# Reshaping a nanobody against a bacterial toxin

The surface covered by the starting nanobody ran from the end of a helix across neighbouring strands of a bacterial toxin, mixing hydrophobic side chains with charged and polar ones.

Toxin: MNIVFDELKNRKLKKERNVTFEMVIEKMAKGEILLDFEHPNKEKYPNQRIMVIELNGYPCCVPYIQTNDEIVLKTIFPDRRFKKLLKKGDKP

Starting nanobody: QVQLQESGGGLVQPGGSLRLSCAASGTTIGSNVMGWYRQAPGKERELVASIFGLNFTVYAESVEGRFTISRDNVKNTLYLQMNSLKPEDTAMYYCRDRGSGSWGQGTQVTVSS

Co-folded model of the target and the binder:
């Protein structure tokens, strides 16, 4: 399974938002995904999913497309609606 | 109300196999991030395996190649196939649905030397 992304978009994300797709990949490899769901606008984005991860102490949404042999990361944006997921609580 | 019920634990010899099940109600297993976690006495709970997206799977380094996470969306059940078990796999195993934040009550796995 290859994880790919647009290098120009990645540089823009680093400059403008202090996040990178490499940071997302590290979270994925560690299984540190907070949520994963289908994009709610299926008409505009019929094959996209969104994962939610913590980056720099803040919840970020990462839209992506998964094919048979690739995951394509599209962008990264902060989303305050998911702040509750950053509480501790992985303990039963 | 979300409920997760683990089963399939037990006592097994080193090199043996077990299959854990997590039956879910009040949530849809295929719709979010699901995972298996374990906690040995005196240690912190650690992620064992997680599944999300279209069967994207992640494993702790200590179990990779030996354990397999899977799900059956028809039965709304998450599985953990554990092969080549070692004494260090001894722990209470928990199922988690990250969408609801719910945990199961756990099932004990004991690998006796």
């Amino acid at each position: 399974m290859n994880i790919v992304f647009d290098e120009l978009k990645n540089r823009k994300l680093k400059k403008e938002r202090n996040v990178t797709f490499e940071m997302v990949i590290e979270k994925m490899a560690k299984g540190e995904i907070l949520l994963d769901f289908e994009h709610p606008n299926k008409e505009k984005y019929p094959n996209q999913r969104i994962m939610v991860i913590e980056l720099n102490g803040y919840p970020c949404c990462v839209p992506y497309i998964q094919t048979n042999d690739e995951i394509v990361l599209k962008t990264i944006f902060p989303d305050r609606r998911f702040k509750k997921l950053l509480k501790k609580g992985d303990k039963p | 109300q979300v409920q997760l019920q683990e089963s399939g634990g037990g006592l097994v010899q080193p090199g043996g196999s077990l299959r854990l099940s997590c039956a879910a109600s009040g949530t849809t297993i295929g719709s979010n991030v699901m995972g298996w976690y374990r906690q040995a006495p005196g240690k912190e709970r650690e992620l064992v395996a997680s599944i999300f997206g279209l069967n994207f799977t992640v494993y702790a380094e200590s179990v990779e190649g030996r354990f397999t996470i899977s799900r059956d969306n028809v039965k709304n059940t998450l599985y953990l196939q554990m092969n080549s078990l070692k004494p260090e796999d001894t722990a209470m195993y928990y199922c988690r649905d990250r969408g609801s934040g719910s945990w199961g009550q756990g099932t004990q796995v004991t690998v006796s030397s």

Numbering is sequential along each chain, without an antibody scheme. All structures and binding outcomes here were computed, and none was measured in an experiment.

## L54M/V58F/R98Y

In the binder's CDR2, Leu54 touched toxin Gln66, and Val58 rested on toxin Ala29, Lys30 and Gly31. CDR3 Arg98 contacted toxin Ile33 and Leu34 and formed a salt bridge with Asp90.

The combination was predicted to be advantageous and became the current lead. Met54 also reached toxin Thr67, Phe58 lay against Lys30 and Gly31, and Tyr98 only grazed the target. The salt bridge seemed dispensable, but no single swap could be credited.

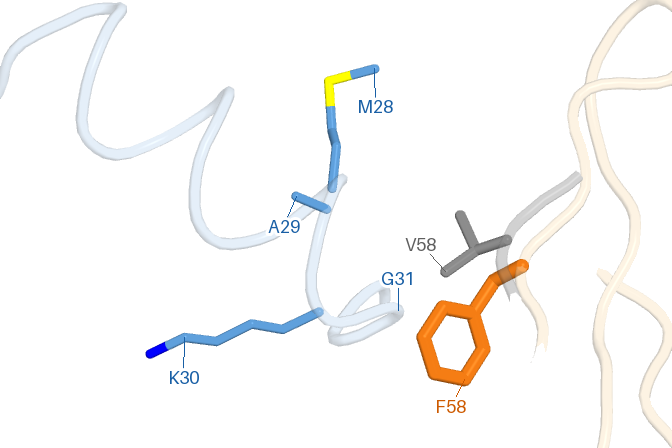
V58F beside toxin Met28 to Gly31, with the old side chain gray, the new one orange and the target blue. Each close-up shows one of several predicted models, with close polar atoms joined by dashes; some don't hold up in repeat predictions, and the text doesn't count them.

## F52L/G53A/F58L

Within CDR2, Phe52 packed against toxin Ile33, Asp36 and Met51, the Gly53 backbone hydrogen-bonded to toxin Asp36, and Phe58 covered toxin Lys30 and Gly31.

The modelled interaction became much weaker. The binder shifted, leaving Leu52 on toxin Gln66, Ala53 on Arg49 and Leu58 without a stable partner. Losing aromatic surface or glycine's flexibility may have unseated the loop.

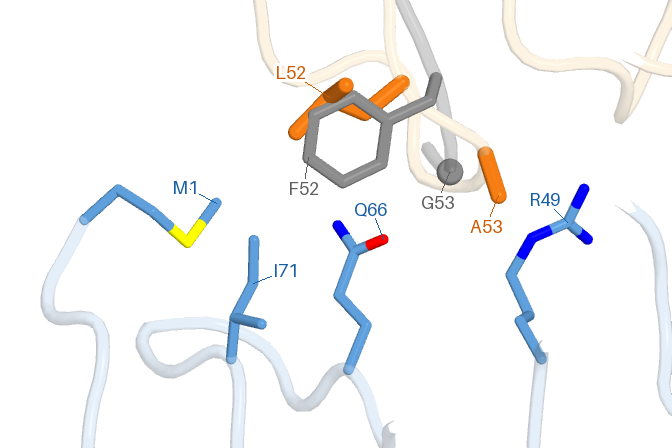
F52L/G53A near toxin Arg49 and Gln66, with the old binder superimposed on the new pose.

## G53N/Y98R

Binder Gly53 bonded to toxin Asp36, while Tyr98 brushed toxin Ile33 to Leu35.

This pair was predicted to be damaging. Asn53 added hydrogen bonds to toxin Tyr64 and Gln66, and Arg98 bonded to the Leu34 backbone, but binder Met54 lost Gln66. The new bonds may simply have displaced useful ones.

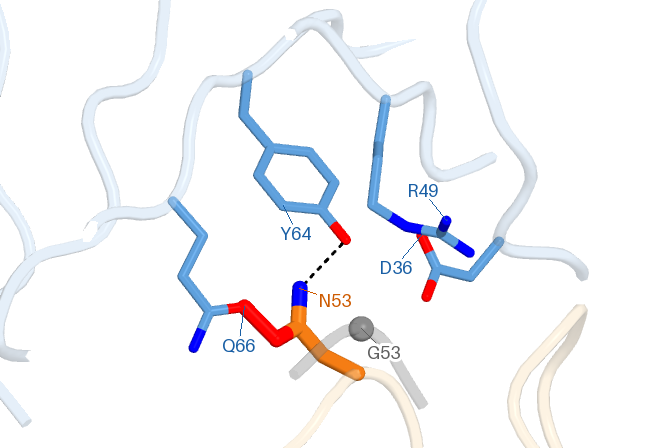
G53N among toxin Asp36, Tyr64 and Gln66.

## N32L/F52L

CDR1 Asn32 hydrogen-bonded to the toxin's Asp36 backbone, a residue that binder Phe52 also touched.

Predicted binding weakened sharply, and no reliable pose emerged. Leucine could supply neither a side-chain hydrogen bond nor a flat ring, and either loss might have mattered.

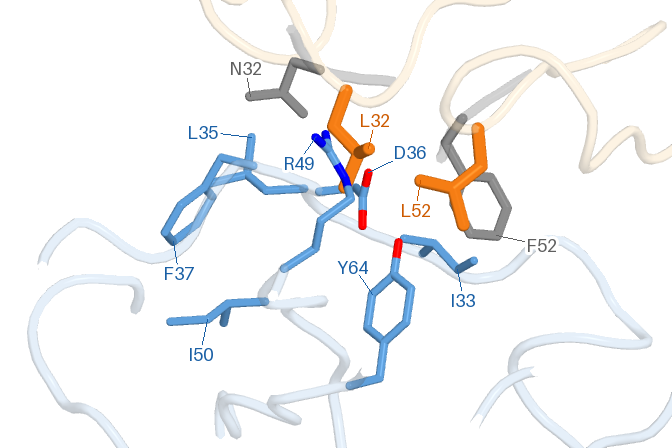
N32L/F52L near toxin Ile33 and Asp36, superimposed on the earlier pose.

## F52Y

This swap added a hydroxyl to the binder ring lying against toxin Ile33, Asp36 and Met51.

It was predicted to be severely damaging, with the binder's placement left uncertain. The largely hydrophobic site may have offered the hydroxyl neither room nor a suitable partner.

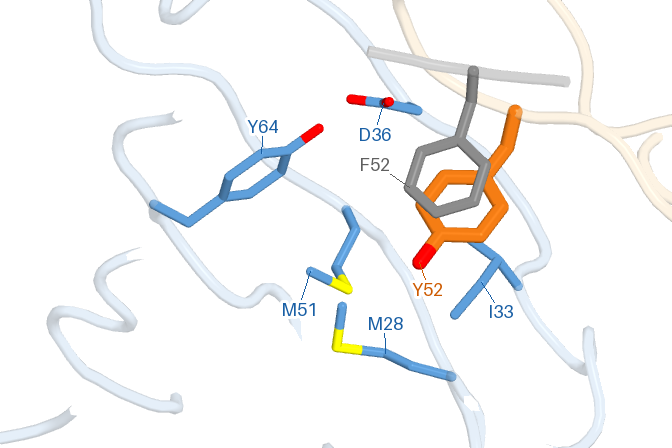
F52Y beside toxin Ile33, Asp36 and Met51.

## F52K

Lysine replaced the same binder ring, next to toxin Ile33, Met51 and the acidic Asp36.

The modelled interaction was far weaker and lacked a dependable pose. Any attraction to Asp36 apparently could not repay lost packing and the burial of a charge.

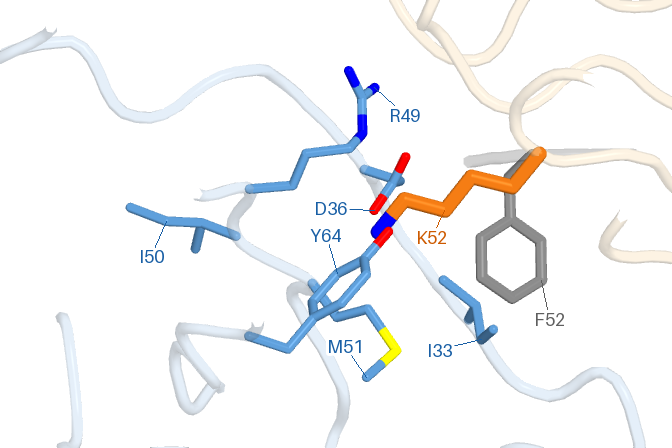
F52K near toxin Ile33, Asp36 and Met51, superimposed on the earlier pose.

## V33N/Y98A

CDR1 Val33 sat on toxin Leu35 and Asp36, and CDR3 Tyr98 made only glancing contact nearby.

The modelled interaction grew much stronger, making this mutant the current lead. The binder settled into a new pose, with Asn33 against toxin Asp36 and the Ala98 backbone hydrogen-bonded to that residue's backbone. Framework Tyr37 gained a bond to the toxin's Gly31 backbone. Removing a bulky ring perhaps let the main chains approach, although the swaps were not tested separately.

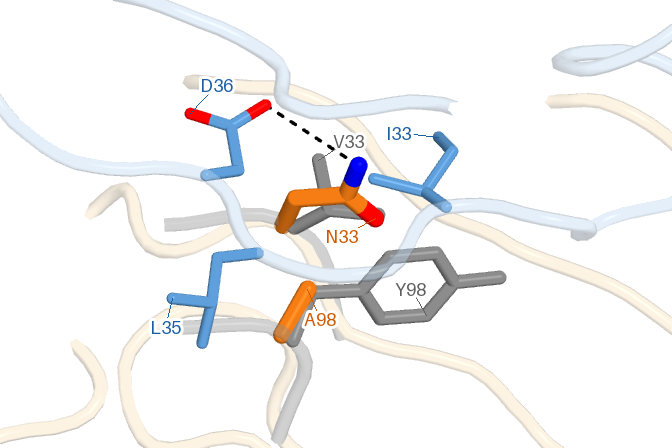
V33N/Y98A beside toxin Ile33, Leu35 and Asp36, with the old binder superimposed on the new pose.

## F52S

In the new pose, binder Phe52 packed against toxin Met28, Ile33 and Ile71, and its backbone bonded to Gln66.

Serine was predicted to be highly damaging, and no convincing complex formed. So small and polar a side chain probably left the hydrophobic patch unfilled.

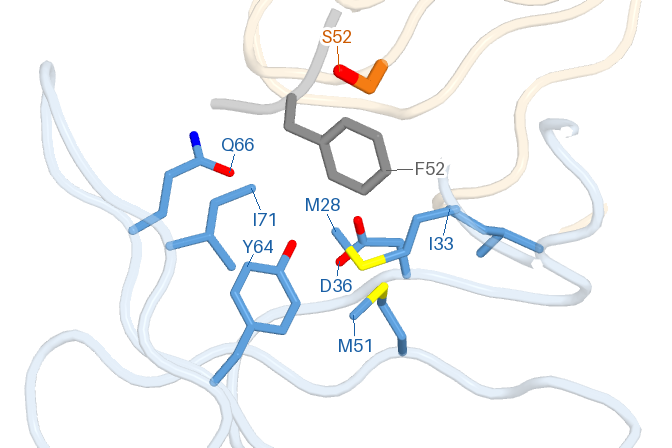
F52S facing toxin Met28, Ile33 and Ile71.

## F56R

CDR2 Phe56 covered the toxin's N-terminal Met1, Asn2 and Ile3, together with Ile71.

Predicted binding became much weaker. Arg56 touched Met1 and bonded to its backbone but lost the other partners. A hydrogen bond seemed a poor exchange for broad nonpolar packing.

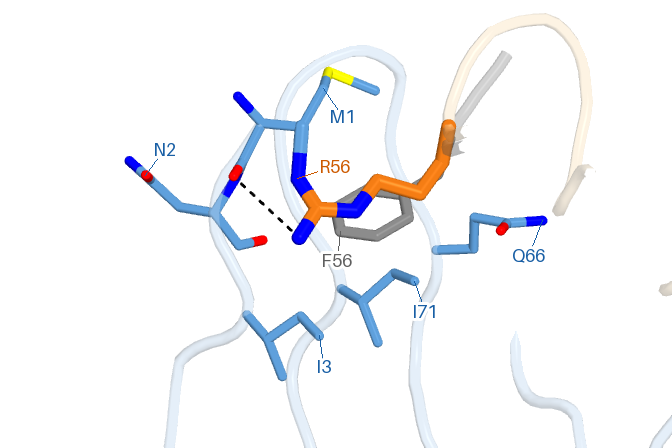
F56R near toxin Met1, Ile3 and Ile71.

## F58L

Binder Phe58 now lay against toxin Ile3, Met28 and Ala29.

Leucine was predicted to be advantageous, and the mutant took over as the current lead. Leu58 kept only Met28, while CDR1 gained backbone hydrogen bonds from Ser31 to toxin Arg49 and from Asn33 to toxin Asp36. The smaller side chain may have let the binder seat better. This swap had earlier appeared in a poor mutant, but with other changes and in a different pose.

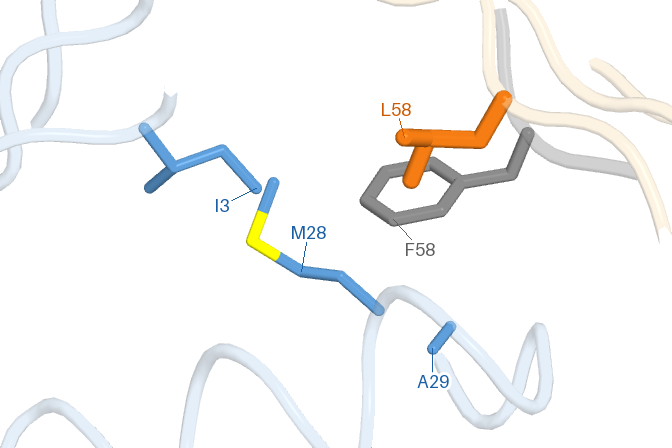
F58L beside toxin Ile3, Met28 and Ala29.

## S31G/R96N/G101L

Binder Ser31 contacted toxin Arg49. In CDR3, Arg96 hydrogen-bonded to the backbone of toxin Ile33 and Leu34, and Gly101 skimmed Leu34 and Leu35.

Together the swaps were predicted to be very damaging, leaving no trustworthy pose. Asparagine may have been too short to replace arginine, though a looser CDR1 or a crowding leucine could also have contributed.

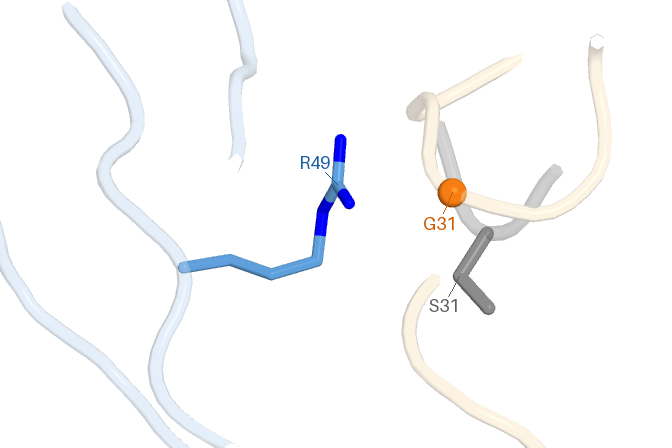
S31G near toxin Arg49, superimposed on the earlier pose.

## S31E/F56E/G99R

Binder Ser31 met toxin Arg49, Phe56 covered the toxin's N-terminus and Ile71, and Gly99 lay lightly against toxin Leu35 and Asp36.

The modelled interaction weakened greatly, and the binder could not be placed with confidence. Glu56 put a charge on a hydrophobic patch near toxin Asp69 and Glu70, a plausible cause among the simultaneous changes.

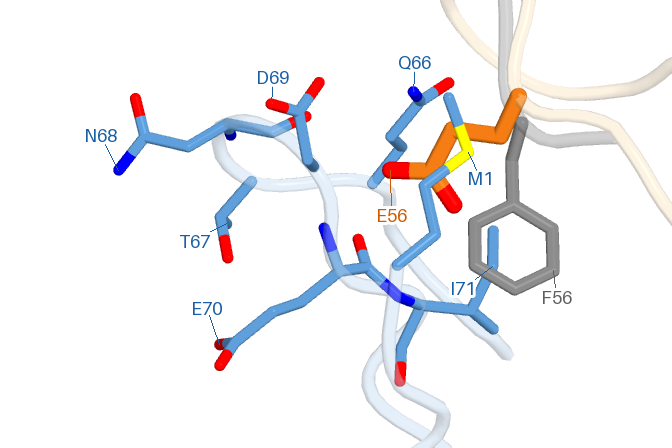
F56E near toxin Met1, Asp69, Glu70 and Ile71, superimposed on the earlier pose.

## N55L/R96Y/A98N

CDR2 Asn55 bonded to toxin Gln66 through both backbone and side chain. Binder Arg96 held the toxin's Ile33 and Leu34 backbone, while Ala98 touched toxin Leu35 and bonded to Asp36.

This mutant was predicted to be strongly damaging. Leu55 touched toxin Asn68 instead, Tyr96 hardly reached the strand, and CDR1 lost bonds to Arg49 and Asp36. Asn98 kept its backbone bond, so lost polar contacts elsewhere seemed the likelier explanation.

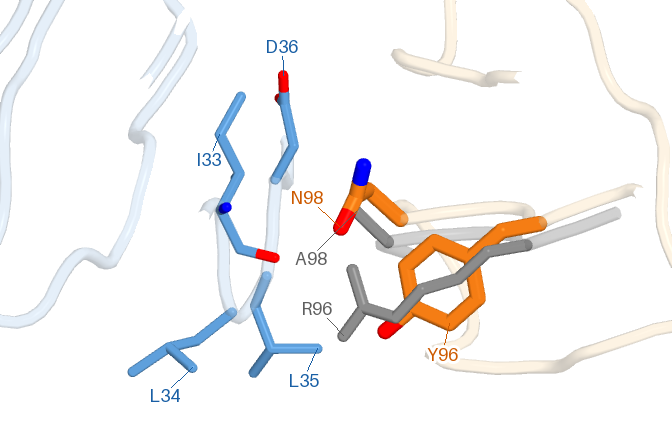
R96Y/A98N along toxin Ile33 to Asp36.

## F52M

In the current lead, binder Phe52 rested on toxin Met28 and Ile33.

The modelled interaction got weaker with methionine. Met52 reached toxin Met28, Tyr64 and Ile71 but left Ile33, and CDR1 lost its hold on Arg49. A flexible hydrophobic chain apparently replaced the rigid ring only in part.

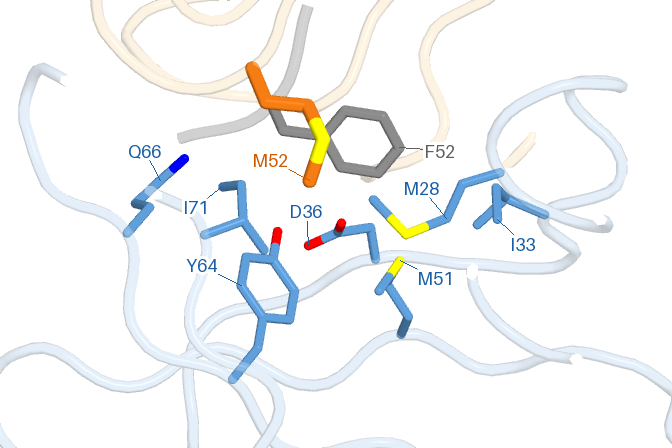
F52M among toxin Met28, Ile33, Tyr64 and Ile71.

## S31A

Binder Ser31 packed against toxin Arg49 and bonded to it through the backbone.

Removing its hydroxyl was predicted to be damaging. Ala31 scarcely met Arg49, and binder Asn32 and Asn33 lost bonds to toxin Arg49 and Asp36, respectively. Because the serine's own bond came from its backbone, the effect may have been indirect, through loop shape.

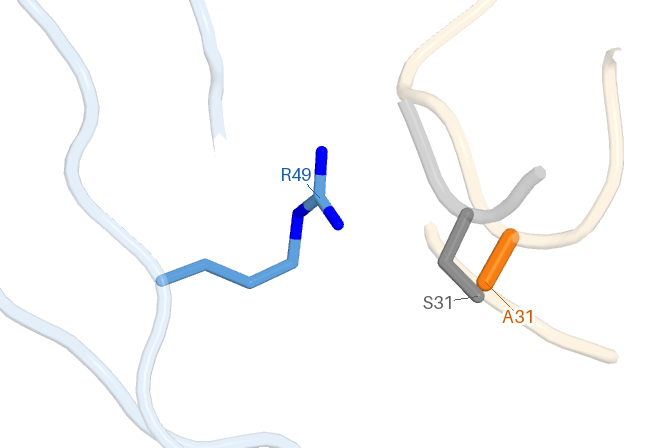
S31A beside toxin Arg49.

## N32S/N55D/S100R

Binder Asn32 bonded to toxin Arg49 and Asn55 to toxin Gln66, while Ser100 just brushed toxin Leu35.

Predicted binding fell steeply, with no well-defined pose. Serine shortened one polar side chain, aspartate brought negative charge near toxin Asp69, and arginine added bulk. Any of these could have been responsible.

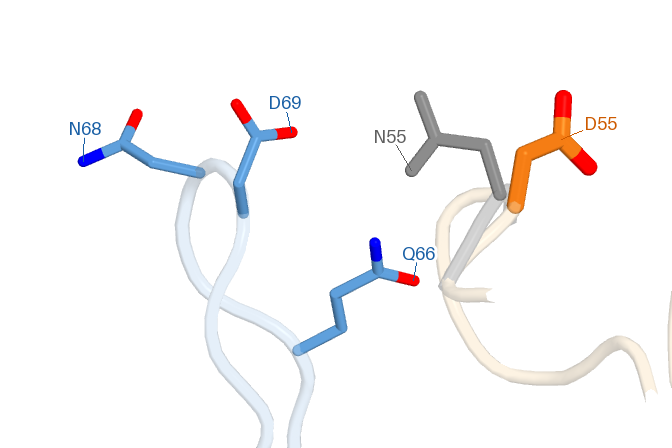
N55D near toxin Gln66 and Asp69, superimposed on the earlier pose.

## N33R/G53Y/A98N

Binder Asn33 and Ala98 both made backbone bonds to toxin Asp36, and Gly53 lay just within reach of toxin Tyr64 and Gln66.

The swaps were predicted to be deeply damaging, and no credible pose remained. Each enlarged a side chain, so crowding was a reasonable but unproven explanation.

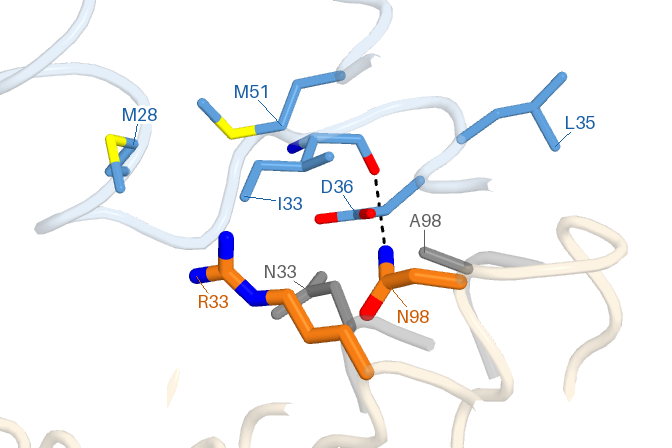
N33R/A98N near toxin Ile33, Leu35 and Asp36.

## What the toxin asked of a binder

The best design carried V33N/L54M/V58L/R98A relative to the start. Its modelled interaction was far stronger, and its interface was predicted with confidence.

Final nanobody: QVQLQESGGGLVQPGGSLRLSCAASGTTIGSNNMGWYRQAPGKERELVASIFGMNFTLYAESVEGRFTISRDNVKNTLYLQMNSLKPEDTAMYYCRDAGSGSWGQGTQVTVSS

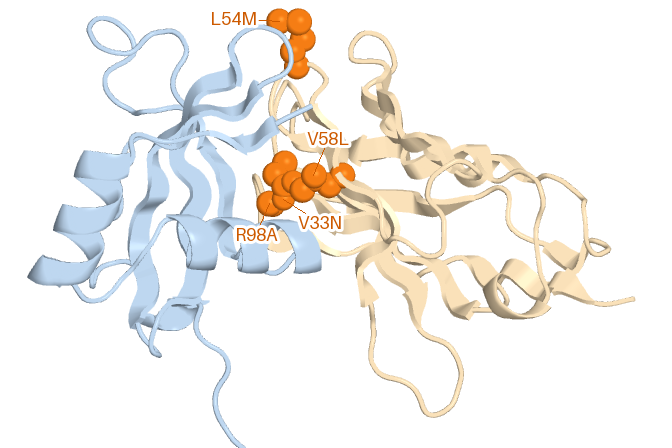
The final complex, with the target pale blue, the binder pale orange and changed side chains as orange spheres.

The predictions favored hydrophobic CDR2 side chains over toxin Met1, Ile3, Met28, Ile33 and Ile71. Binder position 52 preferred phenylalanine to every alternative tried, phenylalanine also suited 56, and leucine outperformed it at 58 in the final pose.

Around that core, they favored compact polar residues: binder Ser31 and Asn32 at toxin Arg49, Asn33 at Asp36, and Asn55 at Gln66. The toxin's Ile33 to Asp36 backbone was met by the long binder Arg96 and the small Ala98, although support for most of these choices came from combined swaps.

The predictions argued against charge at binder positions 52 and 56, a hydroxyl at 52, and removal of the Ser31 hydroxyl. Less certainly, they disfavored enlarging Gly53 or residues 98 to 101, and gaining a local contact at the expense of the surrounding hydrogen bonds.